Designing a minibinder against a putative pre-16S rRNA nuclease

Our target is a putative pre-16S rRNA nuclease from Bacillota: MKILAVDLGDTRTGLAVSDDSEFLASPVCIITERNKDVLLEKITDQAKQLGVCALVMGYPRNMDGSAGPRAQLCAQFAERLKESTGLPVTLWDERCTTVVATGYLNTTNVRGKKRKAVMDAAAASIILQDYLDYRRNQNR

We start from this 68-residue minibinder: QDESDEEAYRRVARLARRRLKRIARRRGRKEPSRREIFAMIIALSIFRVMGDKDPDAVLDLIESLLEQ

In silico complex, binder last:
């Protein structure tokens, strides 16, 4: 059973997928696309090509826990994804993903613009792995 | 080798997943830990961004992140 994670961005949207048997997240790609209608099509095509059965999408709450405009846009896009793919889409709180990734990056020599690019590439995988870990801890 | 960037990435990702499973087994576990998985995710993300020419560098980075 494969799950596709989506880290929605204004220009760069990250995708990650789980494996069938071990629930390990790994990156798929970054889609550079500002048109959300075209982005929706590209994500839907990836979901079909990968044979996923569900999606999880990052839900970027403010640090105080409130849902801002970006979280609302993500929720609206998630509904469109559900309609386009015919698959369940779960929203997942991503407040901790940046902290985790930053911690690992601090032990490397990656600086500047490349640091942000690495964070963007990692974000979908981190969201997905947190979701997979949550699911594994549920009464399976 | 004239392998596309996506093909190279997928190959390195497969190698990284295999290494992670071996690390878990060496440490007495069936599944990789959260720490091990995040090390892999960061190493693969760096490989993708930097255009690394040597896939062994990714595997070495995973090991290095786990030694801290």
């Amino acid at each position: 059973m494969k799950i596709l994670a989506v880290d929605l961005g204004d220009t760069r949207t990250g995708l990650a997928v789980s494996d069938d048997s071990e629930f390990l997240a790994s990156p798929v790609c970054i889609i550079t696309e500002r048109n959300k209608d075209v982005l929706l099509e590209k994500i839907t095509d990836q979901a079909k090509q990968l044979g996923v059965c569900a999606l999880v999408m990052g839900y970027p709450r403010n640090m105080d826990g409130s849902a801002g405009p970006r979280a609302q846009l993500c929720a609206q896009f998630a509904e469109r994804l559900k309609e386009s793919t015919g698959l369940p889409v779960t929203l997942w709180d991503e407040r901790c993903t940046t902290v985790v990734a930053t911690g690992y990056l601090n032990t490397t020599n990656v600086r500047g613009k490349k640091r942000k690019a690495v964070m963007d590439a990692a974000a979908a995988s981190i969201i997905l792995q947190d979701y997979l870990d949550y699911r594994r801890n549920q009464n399976r | 080798q004239d392998e596309s960037d996506e093909e190279a990435y997928r190959r390195v990702a497969r190698l990284a997943r295999r290494r992670l499973k071996r690390i878990a087994r060496r440490r007495g576990r069936k599944e990789p830990s959260r720490r091990e998985i995040f090390a892999m995710i960061i190493a693969l993300s760096i490989f993708r961004v930097m255009g690394d020419k040597d896939p062994d560098a990714v595997l070495d980075l995973i090991e290095s992140l786990l030694e801290q």

The structures and effects that follow are all model predictions, and none has been tested by experiment.

Variant 1. We make three replacements in the binder's second helix: I to V at position 37, I to S at 42 and S to R at 45. According to the prediction, this variant binds far worse than the incumbent, our starting design. No reliable pose emerges. Originally, I37 rests on the target's L24 and Q129, I42 on its A101 and Y104, and S45 against its A121 and A122. Lost hydrophobic contact or crowding by arginine could each be responsible.

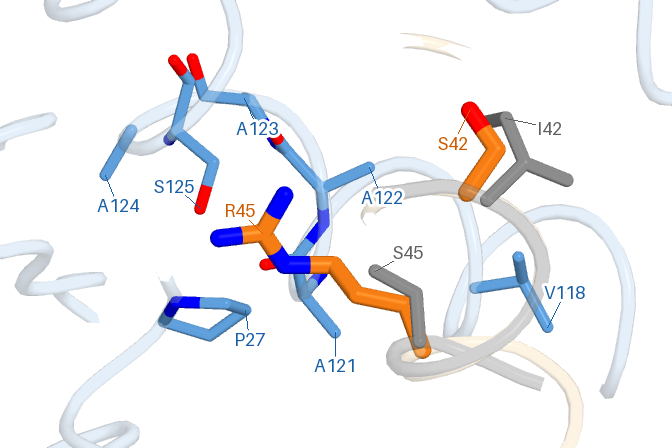
S to R at 45 and I to S at 42, laid onto the earlier pose near target V118, A121, A122 and S125, with old side chains gray, new ones orange and target residues blue. Throughout, dashed lines are the polar contacts of just the one model drawn; the text goes by what most predictions agree on, which may be fewer bonds.

Variant 2. Next come R to S at position 35, I to E at 41 and I to M at 42. The computed verdict is strongly detrimental, again without a trustworthy pose. In the incumbent, R35 makes a backbone hydrogen bond with the target's Y104, and I41 lies against its A122 and S125. Burying a charge there may be costly, but we cannot separate that from the other replacements.

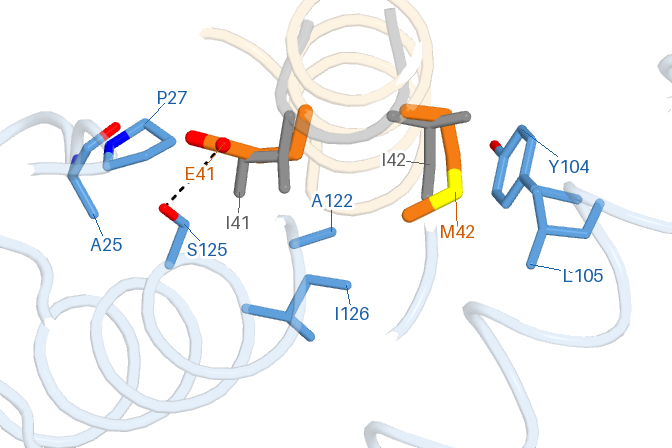
I to M at 42 and I to E at 41, with target Y104, L105, A122 and S125.

Variant 3. Now take F to I at position 38, in the second helix. The model expects binding to rise sharply, and this becomes the incumbent. The phenylalanine touched the target's V100, Y104, I126 and Q129; isoleucine gives up Q129 and picks up A101. The pose shifts, bringing binder R17, R35 and A39 against target L24, V100 and Y104, respectively. We can infer that a compact hydrophobic side chain lets the helix settle better than a broad ring does.

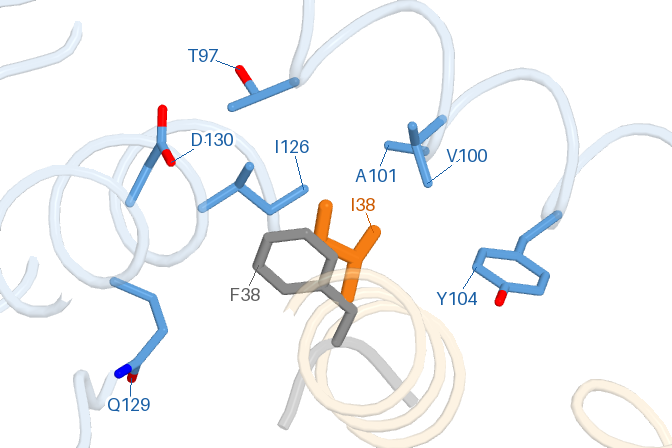
F to I at 38, with target V100, A101, Y104, I126 and Q129.

Variant 4. We combine R to E at position 14, M to L at 40 and I to R at 41. Predicted affinity is severely compromised. The model cannot place this binder with confidence. R14 had no consistent contact and M40 only grazed the target's L24, whereas I41 sat against its A122, S125, I126 and Q129. That makes a long, charged residue at 41 the natural suspect, though an unproven one.

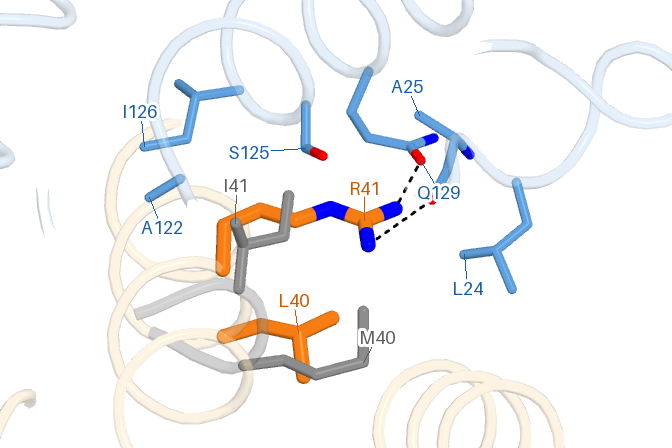
I to R at 41 and M to L at 40, with target L24, A122, S125, I126 and Q129.

Variant 5. Here we have R to L at position 17, I to V at 37 and I to K at 38. With these in place, the binder is predicted to underperform the incumbent badly. L17, in the first helix, touches the target's F23 but forfeits arginine's salt bridges to D19 and E22. V37 keeps the contact with target Q129. K38 pairs with target D130 but loses A101 and Y104, and the binder's R34 loses its own bridge to D130. The new ion pair apparently cannot make up for the combined losses.

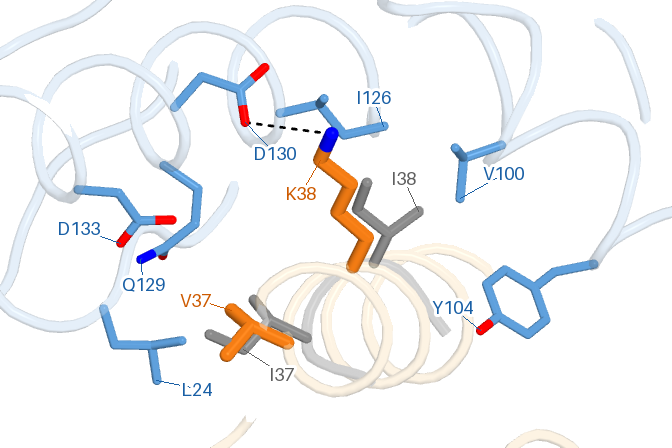
I to K at 38 and I to V at 37, with target V100, Y104, I126, Q129 and D130.

Variant 6. Along the second helix, we try I to H at position 41, S to N at 45 and M to G at 50. The prediction has this variant binding better than the incumbent, so all three replacements carry forward. H41 leaves the target's A122 and S125, reaches A25, stays against I126 and Q129, and adds a hydrogen bond to Q129. N45 touches target A121 as well as A122, while G50 gives up methionine's contacts with V110 and K114. Binder I38 and I42 trade target Y104 for T97 and I126, respectively. A ring that both packs and hydrogen-bonds plausibly suits this partly polar site, but the credit belongs to the set.

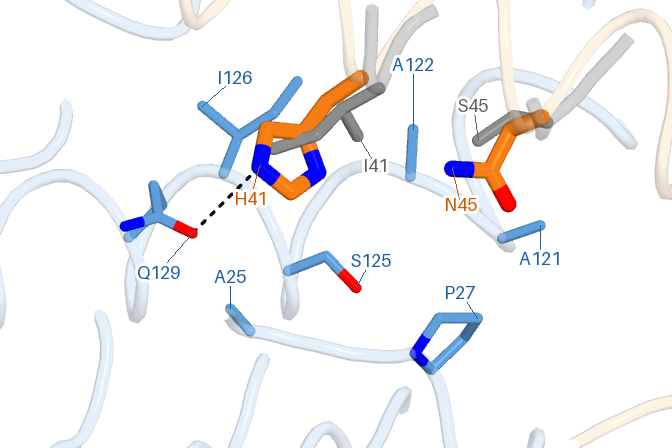
I to H at 41 and S to N at 45, with target A25, A121, A122, I126 and Q129.

Variant 7. Consider H to Q at position 41 alone. The model's verdict is detrimental. Glutamine stays against the target's I126 and hydrogen-bonds to S125, but loses A25 and Q129. Both side chains are polar, so histidine's shape probably matters too.

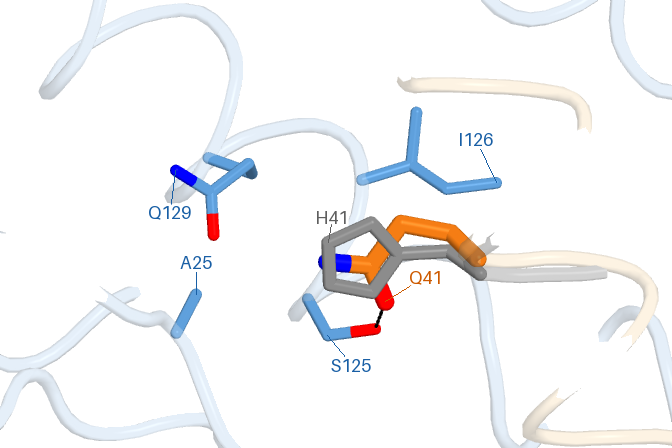
H to Q at 41, with target A25, S125, I126 and Q129.

Variant 8. We take R to M at position 17, H to Q at 41 and N to S at 45. The model expects binding to fall steeply. M17 loses a salt bridge to the target's D133, and Q41 again loses A25 and Q129. S45 trades target A121 for V118, bonding to its backbone, and binder E31 pairs with target R140. The drop exceeds that for Q41 alone, suggesting a further cost from the other replacements.

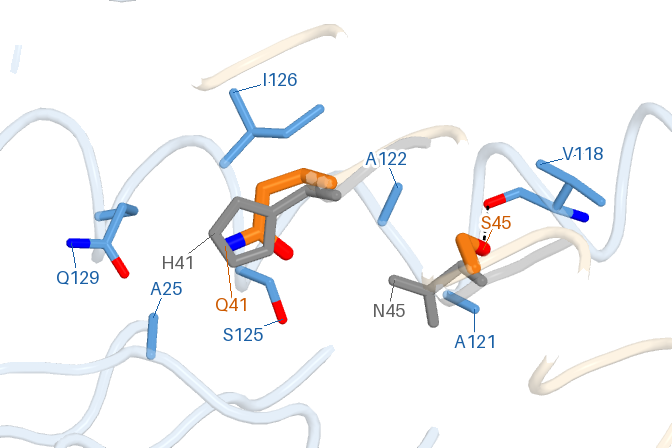
H to Q at 41 and N to S at 45, with target A25, V118, A121, A122, S125 and Q129.

Variant 9. Now it is H to Q at position 41, N to S at 45 and G to V at 51, in the loop after the second helix. Computed affinity is compromised. Q41 and S45 hydrogen-bond to the target's backbone at A25 and A122, and V51 reaches its K114, where glycine had no steady partner. But position 41 loses target I126 and Q129, and contacts along the binder's first helix rearrange. The extra hydrogen bonds do not seem to replace histidine's packing.

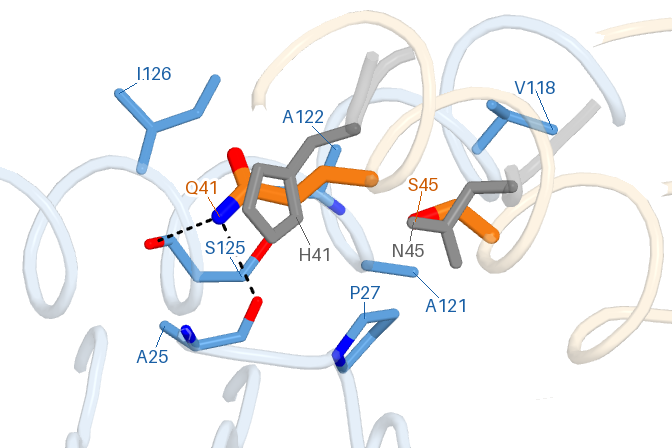
H to Q at 41 and N to S at 45, with target A25, A121, A122, S125 and I126.

Variant 10. We try R to M at position 17 by itself. With methionine in place, the binder roughly matches the incumbent in the prediction, and we keep R17. Arginine bridges to the target's D133 but also sits near its positively charged R136; methionine merely brushes L24. Losing an attraction and a repulsion together may come out even.

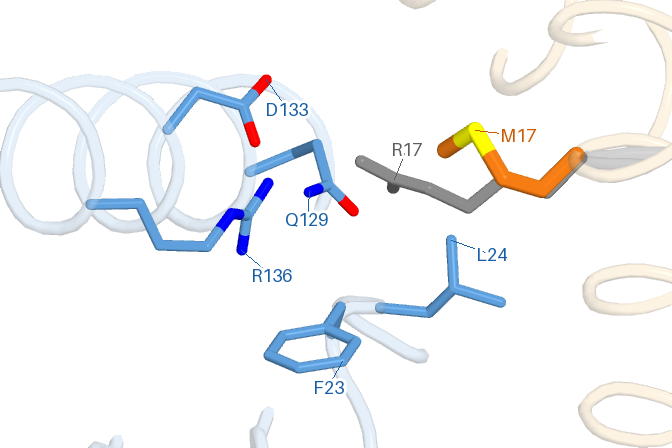
R to M at 17, with target L24, D133 and R136.

Variant 11. Toward the binder's ends, we make Y to D at position 9, R to T at 10 and Q to R at 68. According to the prediction, this binds far worse than the incumbent. Y9 lay against the target's S26 and P27, and R10 skimmed L24 and S26; neither replacement holds a contact. R68 touches target T107, as glutamine did. Losing the aromatic ring against proline is a plausible cause, though not an isolated one.

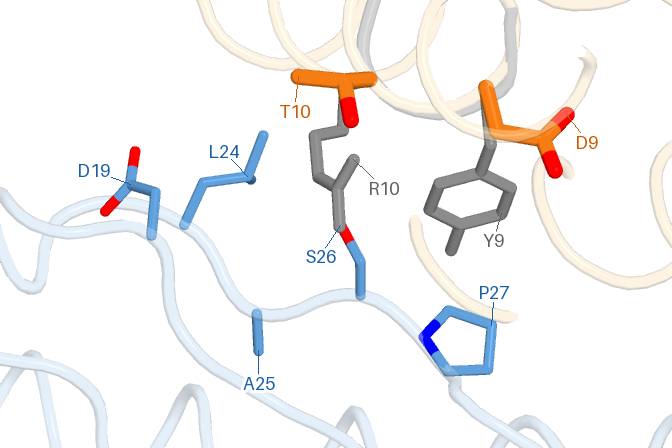
Y to D at 9 and R to T at 10, with target L24, S26 and P27.

Variant 12. Next is N to T at position 45. The predicted effect is detrimental. Threonine keeps the target's A121 and A122 and adds V118, while binder I38 regains target Y104. The contacts do not explain the decline, though threonine's branched side chain is generally less comfortable in a helix.

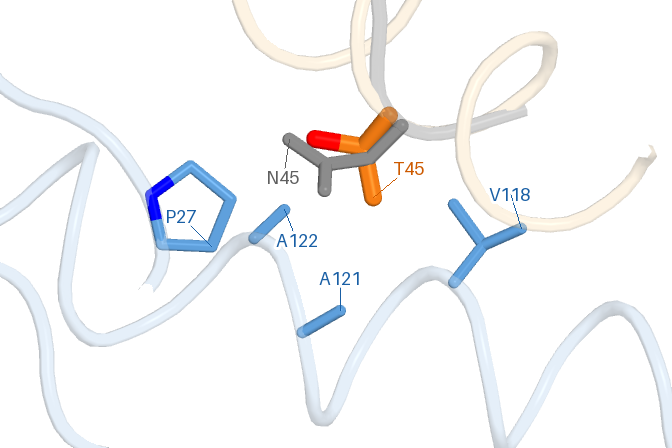
N to T at 45, with target V118, A121 and A122.

Variant 13. We combine E to R at position 31, H to Q at 41 and R to V at 48. The model expects a large fall in binding. R31, in a loop, gains a hydrogen bond to the target's N137, and Q41 keeps the bond to Q129 but loses A25. V48 no longer reaches target P27, binder N45 loses A121, and binder V49 loses A117 and V118. This end of the helix appears to loosen its grip.

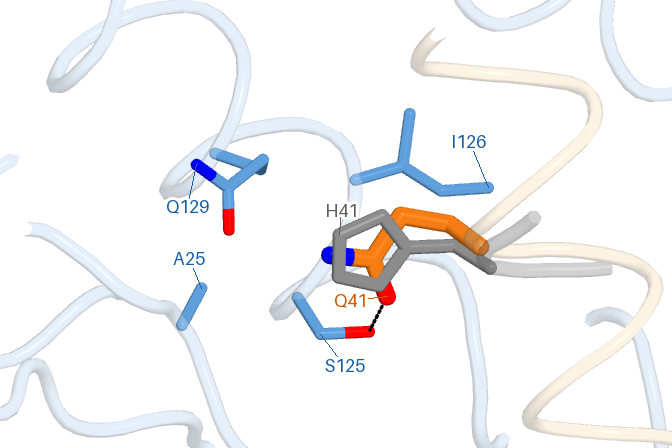
H to Q at 41, with target A25, S125, I126 and Q129.

Variant 14. Here is G to V at position 51 alone. Predicted affinity is heavily compromised. Valine reaches the target's K114, but binder I42 loses target I126 and binder I46 loses L105. Glycine may permit a turn that valine strains. Yet variant 9 carried the same valine with a smaller penalty, so the cost seems to depend on its neighbours.

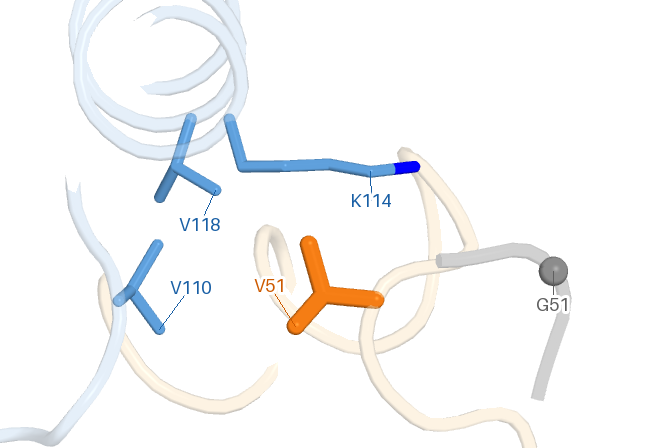
G to V at 51, with the old binder laid onto the new pose beside target V110, K114 and V118.

Variant 15. We take Y to F at position 9, H to Q at 41 and N to S at 45. With these in place, the modelled binder falls far short of the incumbent. F9 keeps the target's P27 but loses S26. Q41 and S45 bond to the target's backbone at A25 and A122, while position 41 loses Q129 and binder A13 leaves target L24. Since Q41 is already unfavorable alone, we cannot assign the loss to tyrosine's missing hydroxyl.

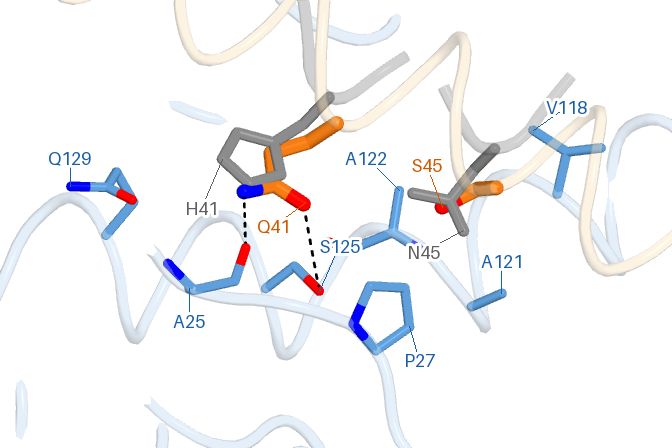
H to Q at 41 and N to S at 45, with target A25, A121, A122, S125 and Q129.

Variant 16. We restore three starting residues: I to F at position 38, N to S at 45 and G to M at 50. The prediction puts binding far below the incumbent's. F38 loses the target's A101 and touches D130, S45 exchanges A121 for V118, and M50 recovers V110 and K114. This agrees with the earlier preference for isoleucine at 38, although the other replacements may contribute.

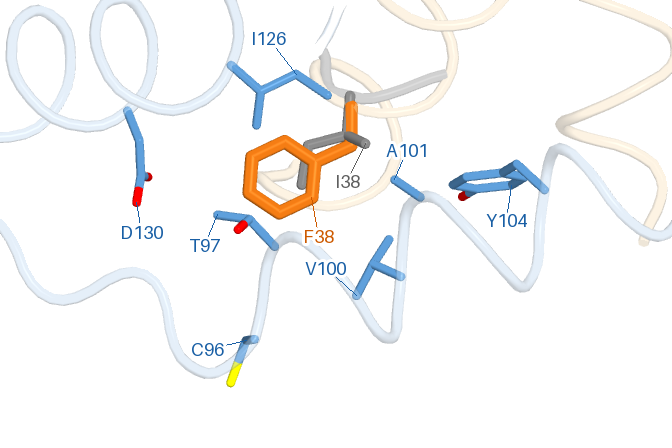
I to F at 38, with target T97, V100, A101, I126 and D130.

The best design is therefore variant 6, which carries I38, H41, N45 and G50 and is predicted to bind far better than the start: QDESDEEAYRRVARLARRRLKRIARRRGRKEPSRREIIAMHIALNIFRVGGDKDPDAVLDLIESLLEQ

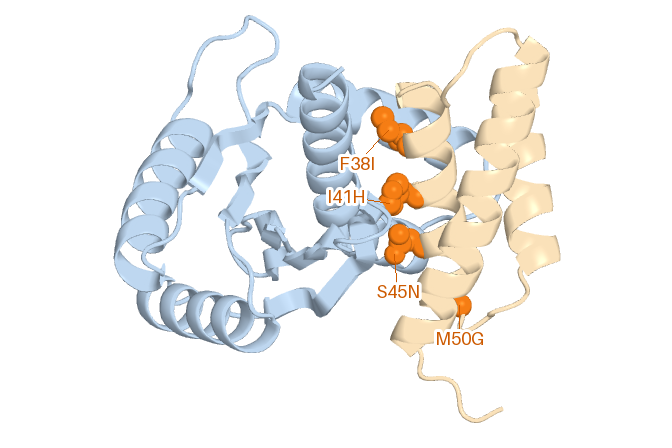
The final complex, with the target pale blue, the binder pale orange and side chains that differ from the start as orange spheres.

So what does this target want? The predictions favor a helix that lays compact hydrophobic side chains against the target's helices. The clearest case is isoleucine at binder position 38, against target T97, V100, A101 and I126. Binder I42, I46 and V49 extend that surface toward target L105, V110 and V118. At 41, histidine is favored over glutamine, packing against target A25 and I126 and bonding to Q129. At 45, beside target A121 and A122, asparagine is favored over threonine.

Around this core, the best model keeps binder Y9 and R48 against target P27, and binder R34 paired with target D130, while R17 appears replaceable by methionine. The predictions argue against phenylalanine at 38 and valine in place of glycine at 51. They also caution against charged residues at 38, 41 and 45, though those appear only alongside other replacements.